# Recognition of a Bacillota helix-turn-helix protein by an antibody Fv

The target, a helix-turn-helix protein from Bacillota or possibly one domain of it: MSVDYAAIGQRIKGRRREQKRTQEWLAEQLQVSVGYISQIERGVTKVNLDTLSEIGASLGCDLGELVTGVAASSPLYLDREVAQTLQKMNARQKSMLMEMADLILNY

The starting antibody Fv: VH: QVQLVQSGAEVKKPGASVKVSCKASGYDVTYYLLHWVRQAPGQGLEWMGRIEFVEDEAKYAPRLQDRVTMTRDTSTSTVYMELSSLRSEDTAVYYCARFSTIDKDSYWGQGTTVTVSS VL: DVVMTQSPLSLPVTLGQPASISCKSSQSLVDVSGDNALHWFQQRPGQSPRRLIYKGSIRDSGVPDRFSGSGSGTDFTLKISRVEAEDVGVYYCMQLFQRPYTFGQGTRLEIK

Structure prediction before any mutation:
């Protein structure tokens, strides 16, 4: 089972764009090159967990948000319906859904 | 193993230029910034600027931007720092360095002594 | 430019005793992620600098646990719990919050 680095990269790109940040800004936060950020976002390099954690910190998301489901097989039946619904959502809609889920979990 | 190897010591007269090289090895040079930092005799550290190999232009300390040029040669994994219109105050050890937040290590060249004497 | 001010500039310490170095910035170094954009460097006599601490408190690999960094915003401290002979050198803080990146003046640690 391999990691879907394209999915990870797409999530990073989405979160960065939601905050209206450039690849240059993110690269400067990490003291890495812009080209490296570009490769990560396109999924052409296998980003390690330490780098993902630092990217997540810079973008205000945790490591779990970036890696959830990238190596997973299909979820159980009810989880499949949830997954299908999530696939129809853009990044902003997913973020709102997770905020609502947190409220529900804390209820 | 990561190494940063710098060119040898230089002695220059005021008004001349100096070009210091820093050859990087042991890692993918396209992923990281390289910084140039200098240290005058008995003095502290001064950041001069930083460069990457591929898509970003060098960024310089404003105090030096009129006199410093940083370039790179990706085929040899080498960066260069050129300082023009040298003054006696430019006498220093010049370091190249890599210190990102994505790893728990820093790497510094051995330093290049530049002496500017009239 | 962000001005970094270290104190003391000279720090004689008896072997085995603690040492404490202060670094103050002219503005907050807290970035958008809530991390402090501050590094600590050690320069032993005749050597290139090396980083000890990044983000104000995280030790680099191979740095002994007797070194610790603390503080946030504008006030930062590097502590050595028990000074050893190999700790002789000059210690610098550096901000990476905004360009131009700047260092403190350095603190010379010596064994008295």
């Amino acid at each position: 089972m391999s990691v879907d680095y394209a999915a990870i990269g797409q999530r990073i790109k989405g979160r960065r764009r939601e905050q209206k940040r450039t690849q240059e800004w993110l690269a400067e936060q990490l003291q890495v090159s812009v080209g490296y950020i570009s490769q990560i976002e396109r999924g052409v390099t296998k980003v390690n967990l330490d780098t993902l954690s630092e990217i997540g910190a810079s973008l205000g998301c945790d490591l779990g948000e970036l890696v959830t489901g990238v190596a997973a097989s299909s979820p159980l039946y009810l989880d499949r319906e949830v997954a299908q619904t999530l696939q129809k959502m853009n990044a902003r809609q997913k973020s709102m859904l997770m905020e609502m889920a947190d409220l529900i979990l804390n209820y | 193993q990561v190494q940063l190897v710098q060119s040898g010591a230089e002695v220059k007269k005021p008004g001349a230029s100096v070009k210091v090289s820093c050859k990087a090895s042991g890692y993918d040079v396209t992923y990281y910034l390289l910084h140039w930092v200098r240290q005058a005799p008995g003095q502290g550290l001064e950041w001069m600027g930083r460069i990457e190999f591929v898509e970003d232009e060098a960024k310089y300390a404003p105090r030096l931007q009129d006199r410093v040029t940083m370039t790179r040669d990706t085929s040899t994994s080498t960066v260069y720092m050129e300082l023009s219109s040298l003054r006696s105050e430019d006498t220093a050890v010049y370091y190249c360095a890599r210190f990102s937040t994505i790893d728990k290590d820093s790497y510094w060249g051995q330093g290049t002594t530049v002496t500017v004497s009239s | 430019d962000v001005v970094m001010t270290q104190s003391p500039l000279s720090l004689p310490v008896t072997l085995g005793q603690p040492a404490s170095i202060s670094c103050k910035s002219s503005q907050s170094l807290v970035d958008v992620s809530g991390d402090n954009a501050l590094h600590w460097f050690q320069q032993r006599p005749g050597q290139s600098p090396r980083r000890l601490i990044y983000k104000g408190s995280i030790r680099d690999s191979g740095v002994p646990d007797r070194f610790s960094g603390s503080g946030s915003g504008t006030d930062f401290t590097l502590k050595i719990s028990r000074v050893e002979a190999e700790d002789v050198g000059v210690y610098y803080c550096m901000q990476l919050f905004q360009r131009p990146y700047t260092f403190g003046q350095g603190t010379r640690l010596e064994i008295k």

The site centred on target loop residues Q31, V32 and S33. The helix before them presented E24, W25, E28, Q29 and L30, and the helix after them began with V34, G35 and Y36. Target T45 and E54 joined the site from further along the chain. In the starting complex, VH made most of the contacts with the loop, while basic side chains from both VH and VL paired with the target's acidic residues.

Binder residues are labelled VH or VL and numbered sequentially along each chain, and residues without a chain label belong to the target. All structures and binding outcomes described here came from computational prediction, not from measurement.

## 1. VH E52->I

In predicted binding, the VH E52->I variant was impaired relative to the start, which remained the running best. This CDR-H2 glutamate had rested against target S33 and hydrogen-bonded to the backbone of V34. An isoleucine side chain cannot make that bond, a plausible cause of the decline, but the variant could not be placed reliably enough to read its contacts.

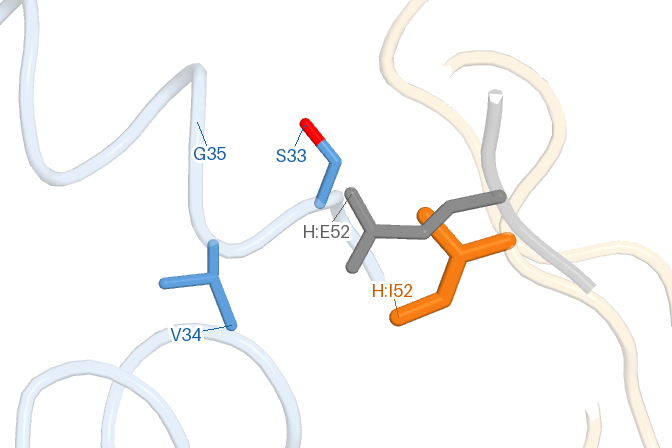
VH E52->I, with the old side chain in gray, the new one in orange, and target S33, V34 and G35 in blue. The close-ups each come from a single predicted structure, whose polar contacts are dashed; the description keeps to bonds found in a majority of the models.

## 2. VH Y31->R

What VH Y31->R did was boost predicted binding, and the variant became the running best. Like tyrosine, arginine at this CDR-H1 position made a main-chain hydrogen bond with target S33, lay against Y36 and hydrogen-bonded to T45. The contacts therefore did not explain the gain, although a flexible, positively charged side chain may have suited the aromatic ring and the threonine better.

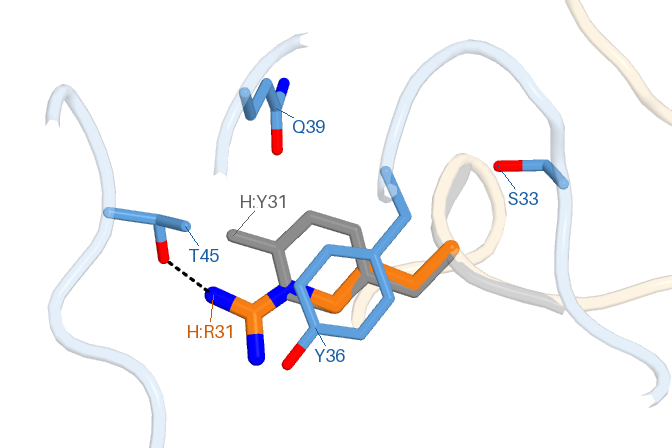
VH Y31->R beside target S33, Y36, Q39 and T45.

## 3. VH Y32->L

Under VH Y32->L, computed affinity moved sharply downward, and the tyrosine was kept. This CDR-H1 residue had only grazed target V32 and S33, and the leucine variant gave no dependable pose. Such light contact did not account for so large a loss. The ring may have helped hold the neighbouring binder loops in shape.

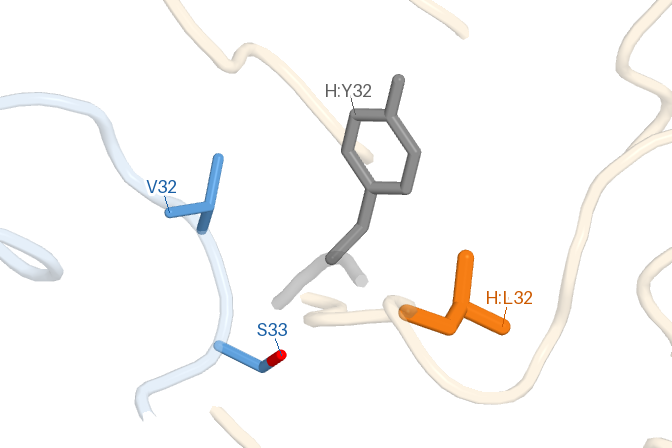
VH Y32->L beside target V32 and S33.

## 4. VL R99->A

Once VL R99->A was in the sequence, predicted affinity was lower, and the change was dropped. The CDR-L3 arginine had formed a salt bridge with target E28, which alanine scarcely reached. VH R50 also lost its bridge to E28, and VH D56 no longer lay near E24 or against V34. New packing between VL Y101 and Q31 apparently could not replace the lost charge pairing.

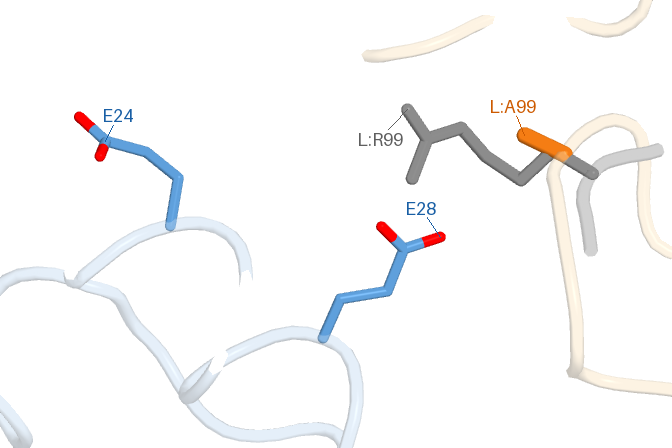
VL R99->A with target E24 and E28.

## 5. VH T101->V

The model estimated that VH T101->V left binding about the same, so the running best stood. Valine preserved the main-chain hydrogen bond from CDR-H3 to target L30 and added packing against L30 and E54. It resembles threonine in shape, with a methyl in place of the hydroxyl, and the extra nonpolar contact seemed to bring no net benefit.

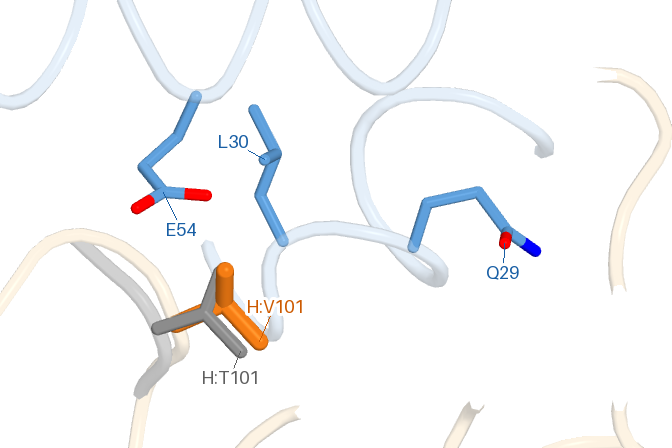
VH T101->V near target Q29, L30 and E54.

## 6. VH R31->M

As for binding, the VH R31->M variant was predicted to be impaired, and arginine stayed. Methionine retained the main-chain bond with target S33 and the contact with Y36, but lost the hydrogen bond to T45. VH D56 also drew away from E24 and V34. A long side chain was probably insufficient here without a hydrogen-bonding tip.

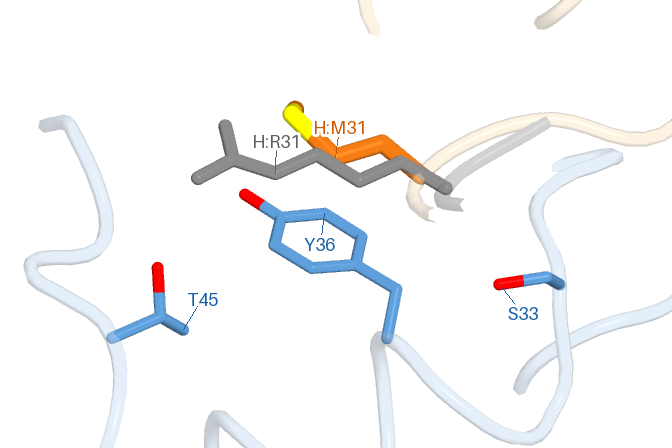
VH R31->M beside target S33, Y36 and T45.

## 7. VL R99->N

The effect of VL R99->N was to reduce modelled binding, and it was not carried forward. Asparagine, shorter than arginine and neutral, gave up the salt bridge to target E28 and found no lasting contact of its own. VH K59 picked up a bridge to E28, while VH D56 lost its packing against V34. Together with the alanine variant, this suggested a need for arginine's charge, its reach or both.

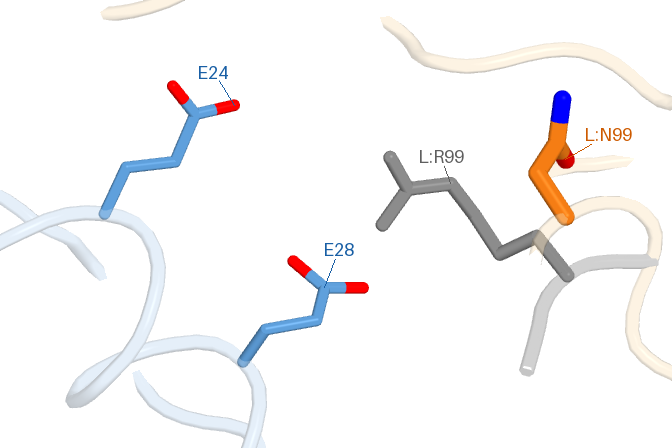
VL R99->N with target E24 and E28.

## 8. VH T101->N

Under VH T101->N, predicted affinity moved upward, and the change joined VH R31 in the running best. Asparagine kept the main-chain bond with target L30, added a hydrogen bond to the backbone of Q29 and settled against L30 and Q31. An amide is well suited to the free carbonyls at the end of a helix, which may explain why it helped where valine had not.

The wider interface shifted too. VH R31 gained a further backbone hydrogen bond to S33, VH E52 bonded to the backbone of G35, and VH E55 met V34. Against this, VH H35 lost its hydrogen bond to Q31, VH R50 its salt bridge to E28, and VL S33 its bond to the backbone of A57.

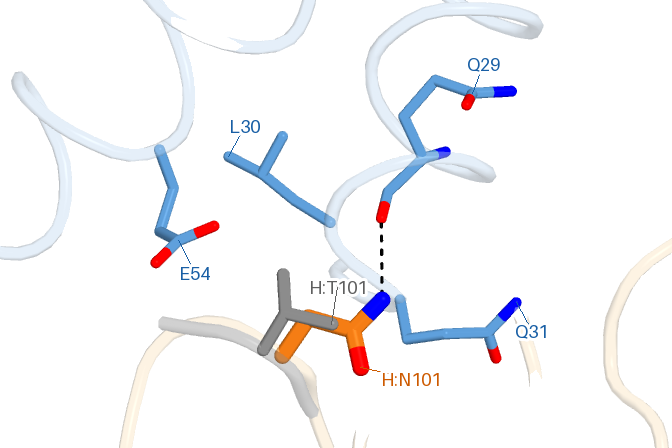
VH T101->N among target Q29, L30, Q31 and E54.

## 9. VH R31->S

With VH R31->S in the sequence, computed affinity was far lower, and the running best was unchanged. Serine still touched target Y36, but the hydrogen bond to T45 disappeared, as did the backbone bonds to S33. Since serine has the same main-chain atoms, the larger side chain had probably helped to seat this part of CDR-H1.

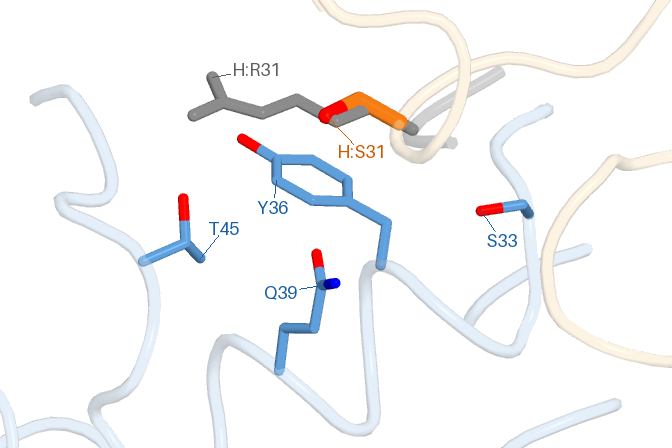
VH R31->S beside target S33, Y36, Q39 and T45.

## 10. VH E52->Q

The model estimated that VH E52->Q greatly diminished binding, so glutamate was retained. Glutamine kept the contact with target S33 and the bond to the V34 backbone, but lost the packing against V34 and the bond to G35. VH R31 also gave up its added bond to S33, and restored contacts from VH H35 to Q31 and VH R50 to E28 did not compensate. The start of a helix exposes backbone NH groups and carries partial positive charge, which likely favored a carboxylate over both a neutral amide and isoleucine.

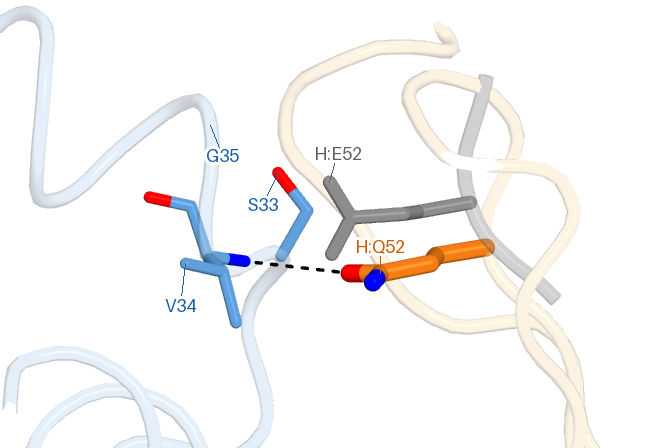
VH E52->Q facing target S33, V34 and G35.

## 11. VL D31->L

In predicted binding, the VL D31->L variant was improved, and it became the running best, with VH R31 and VH N101 carried along. Aspartate and leucine alike merely brushed target Q29 from CDR-L1, so the contacts offered no explanation. Removing a negative charge near a rather acidic target surface was one possible cause.

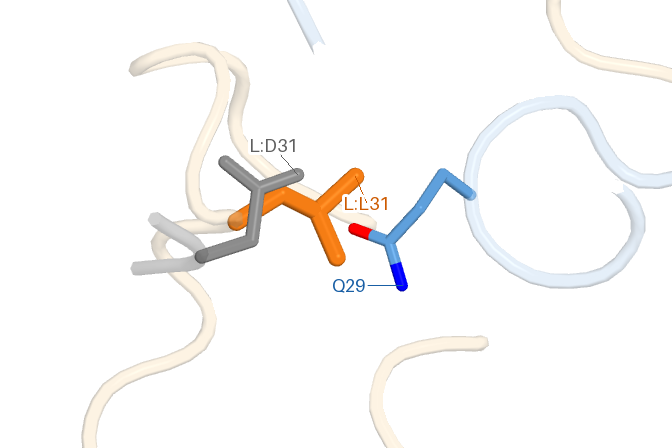
VL D31->L near target Q29.

## 12. VH N101->T

What the reversion VH N101->T did was cut predicted binding severely, and asparagine stayed. Threonine hydrogen-bonded to the backbone of target L30 through both its main chain and its side chain, but lost the bond to Q29 and the packing against L30 and Q31. This supported the inference that the amide's reach and geometry mattered more than polarity alone.

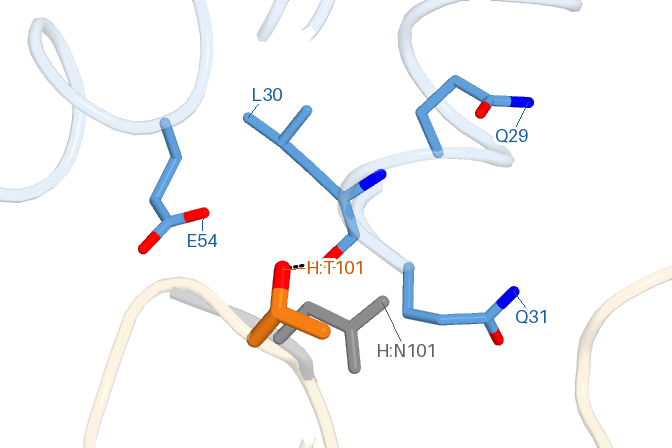
VH N101->T among target Q29, L30, Q31 and E54.

## 13. VH R31->L

Under VH R31->L, modelled affinity moved downward, and the change was set aside. Leucine held the backbone bonds to target S33 and the contact with Y36, but could not hydrogen-bond to T45. Like methionine, it cost less than serine had, consistent with bulk seating the loop and a polar tip adding to the grip.

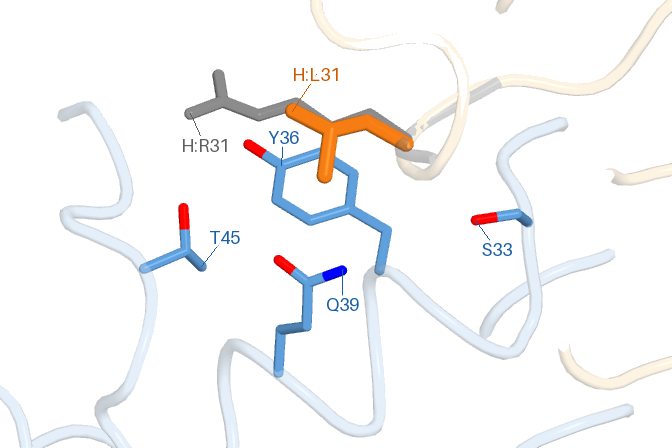
VH R31->L beside target S33, Y36, Q39 and T45.

## 14. VH T30->A

Once VH T30->A was in place, predicted affinity was essentially unchanged, and the running best kept its threonine. Alanine removed a hydrogen bond from CDR-H1 to target Q39 while preserving the backbone bond to S33. The bond to Q39 apparently contributed little, as often happens when water can serve as an alternative partner.

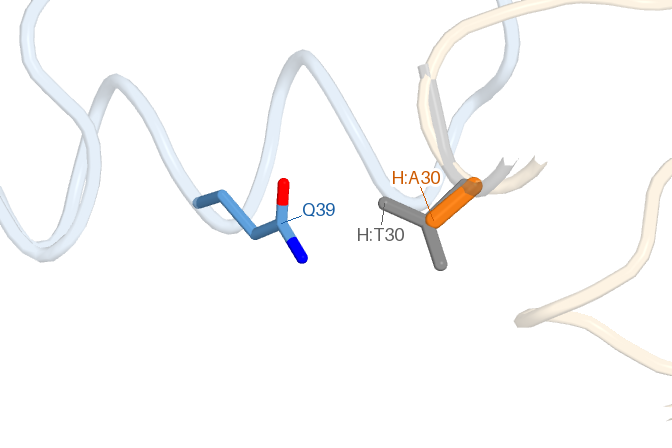
VH T30->A near target Q39.

## 15. VL V32->P

By the model's estimate, VL V32->P did not appreciably change binding, and it was not adopted. Both valine and proline lay against target W25 from CDR-L1. Either compact nonpolar side chain seemed able to meet the indole ring, and the loop appeared to tolerate proline's restricted backbone.

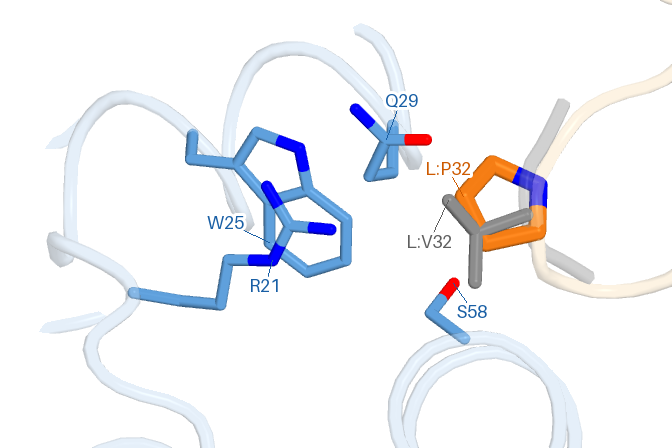
VL V32->P with target R21, W25, Q29 and S58.

## 16. VL F97->W

In computed binding, the VL F97->W variant was about level with the running best, which stayed as it was. The CDR-L3 phenylalanine had made only glancing contact with target E28, and tryptophan made no consistent contact at all. VH E55 lost its packing against V34 with little apparent consequence. The larger ring presumably lay too far from the target to be useful.

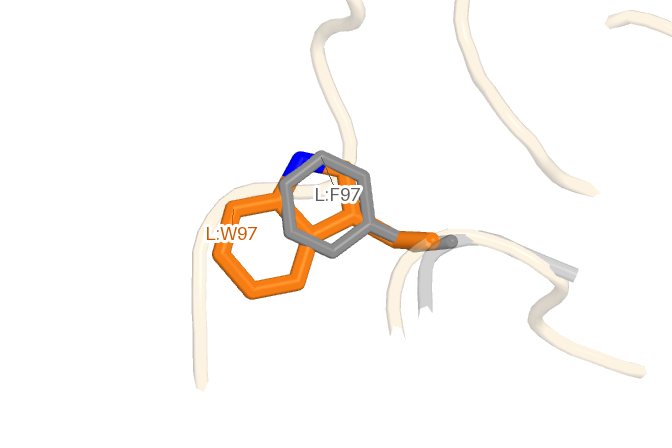
VL F97->W, with no target residue close enough to be drawn.

## The best design and what the target favored

The best design overall carried VH Y31->R/VH T101->N/VL D31->L. It was predicted to bind far better than the start, and its interface was modelled with confidence.

Its sequence: VH: QVQLVQSGAEVKKPGASVKVSCKASGYDVTRYLLHWVRQAPGQGLEWMGRIEFVEDEAKYAPRLQDRVTMTRDTSTSTVYMELSSLRSEDTAVYYCARFSNIDKDSYWGQGTTVTVSS VL: DVVMTQSPLSLPVTLGQPASISCKSSQSLVLVSGDNALHWFQQRPGQSPRRLIYKGSIRDSGVPDRFSGSGSGTDFTLKISRVEAEDVGVYYCMQLFQRPYTFGQGTRLEIK

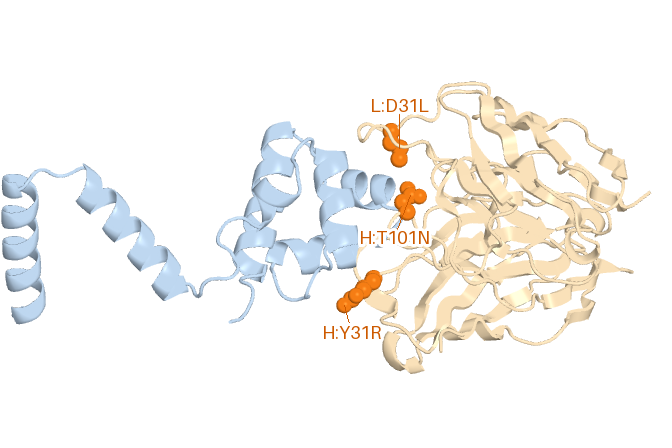
The whole final complex, with the target in pale blue, the binder in pale orange and the side chains that differ from the start as orange spheres.

The predictions favored a binder that recognized the target's backbone from Q29 to G35. At VH 101 they preferred asparagine, which reached the end of the first helix, and at VH 52 glutamate, which met the start of the next. At VH 31 they favored arginine, large enough to lie against Y36 and able to hydrogen-bond to T45.

Around this core, they favored arginine at VL 99, which paired with target E24 and E28 in the final complex. Tyrosine was preferred to leucine at VH 32, and leucine to aspartate at VL 31, although direct contacts explained neither preference. VH 30, VL 32 and VL 97 each tolerated the substitute tried.

The predictions weighed against removing the carboxylate at VH 52, placing a small or nonpolar side chain at VH 31, shortening and neutralizing VL 99, or returning VH 101 to threonine. On this surface, they chiefly rewarded polar groups with the appropriate charge and reach.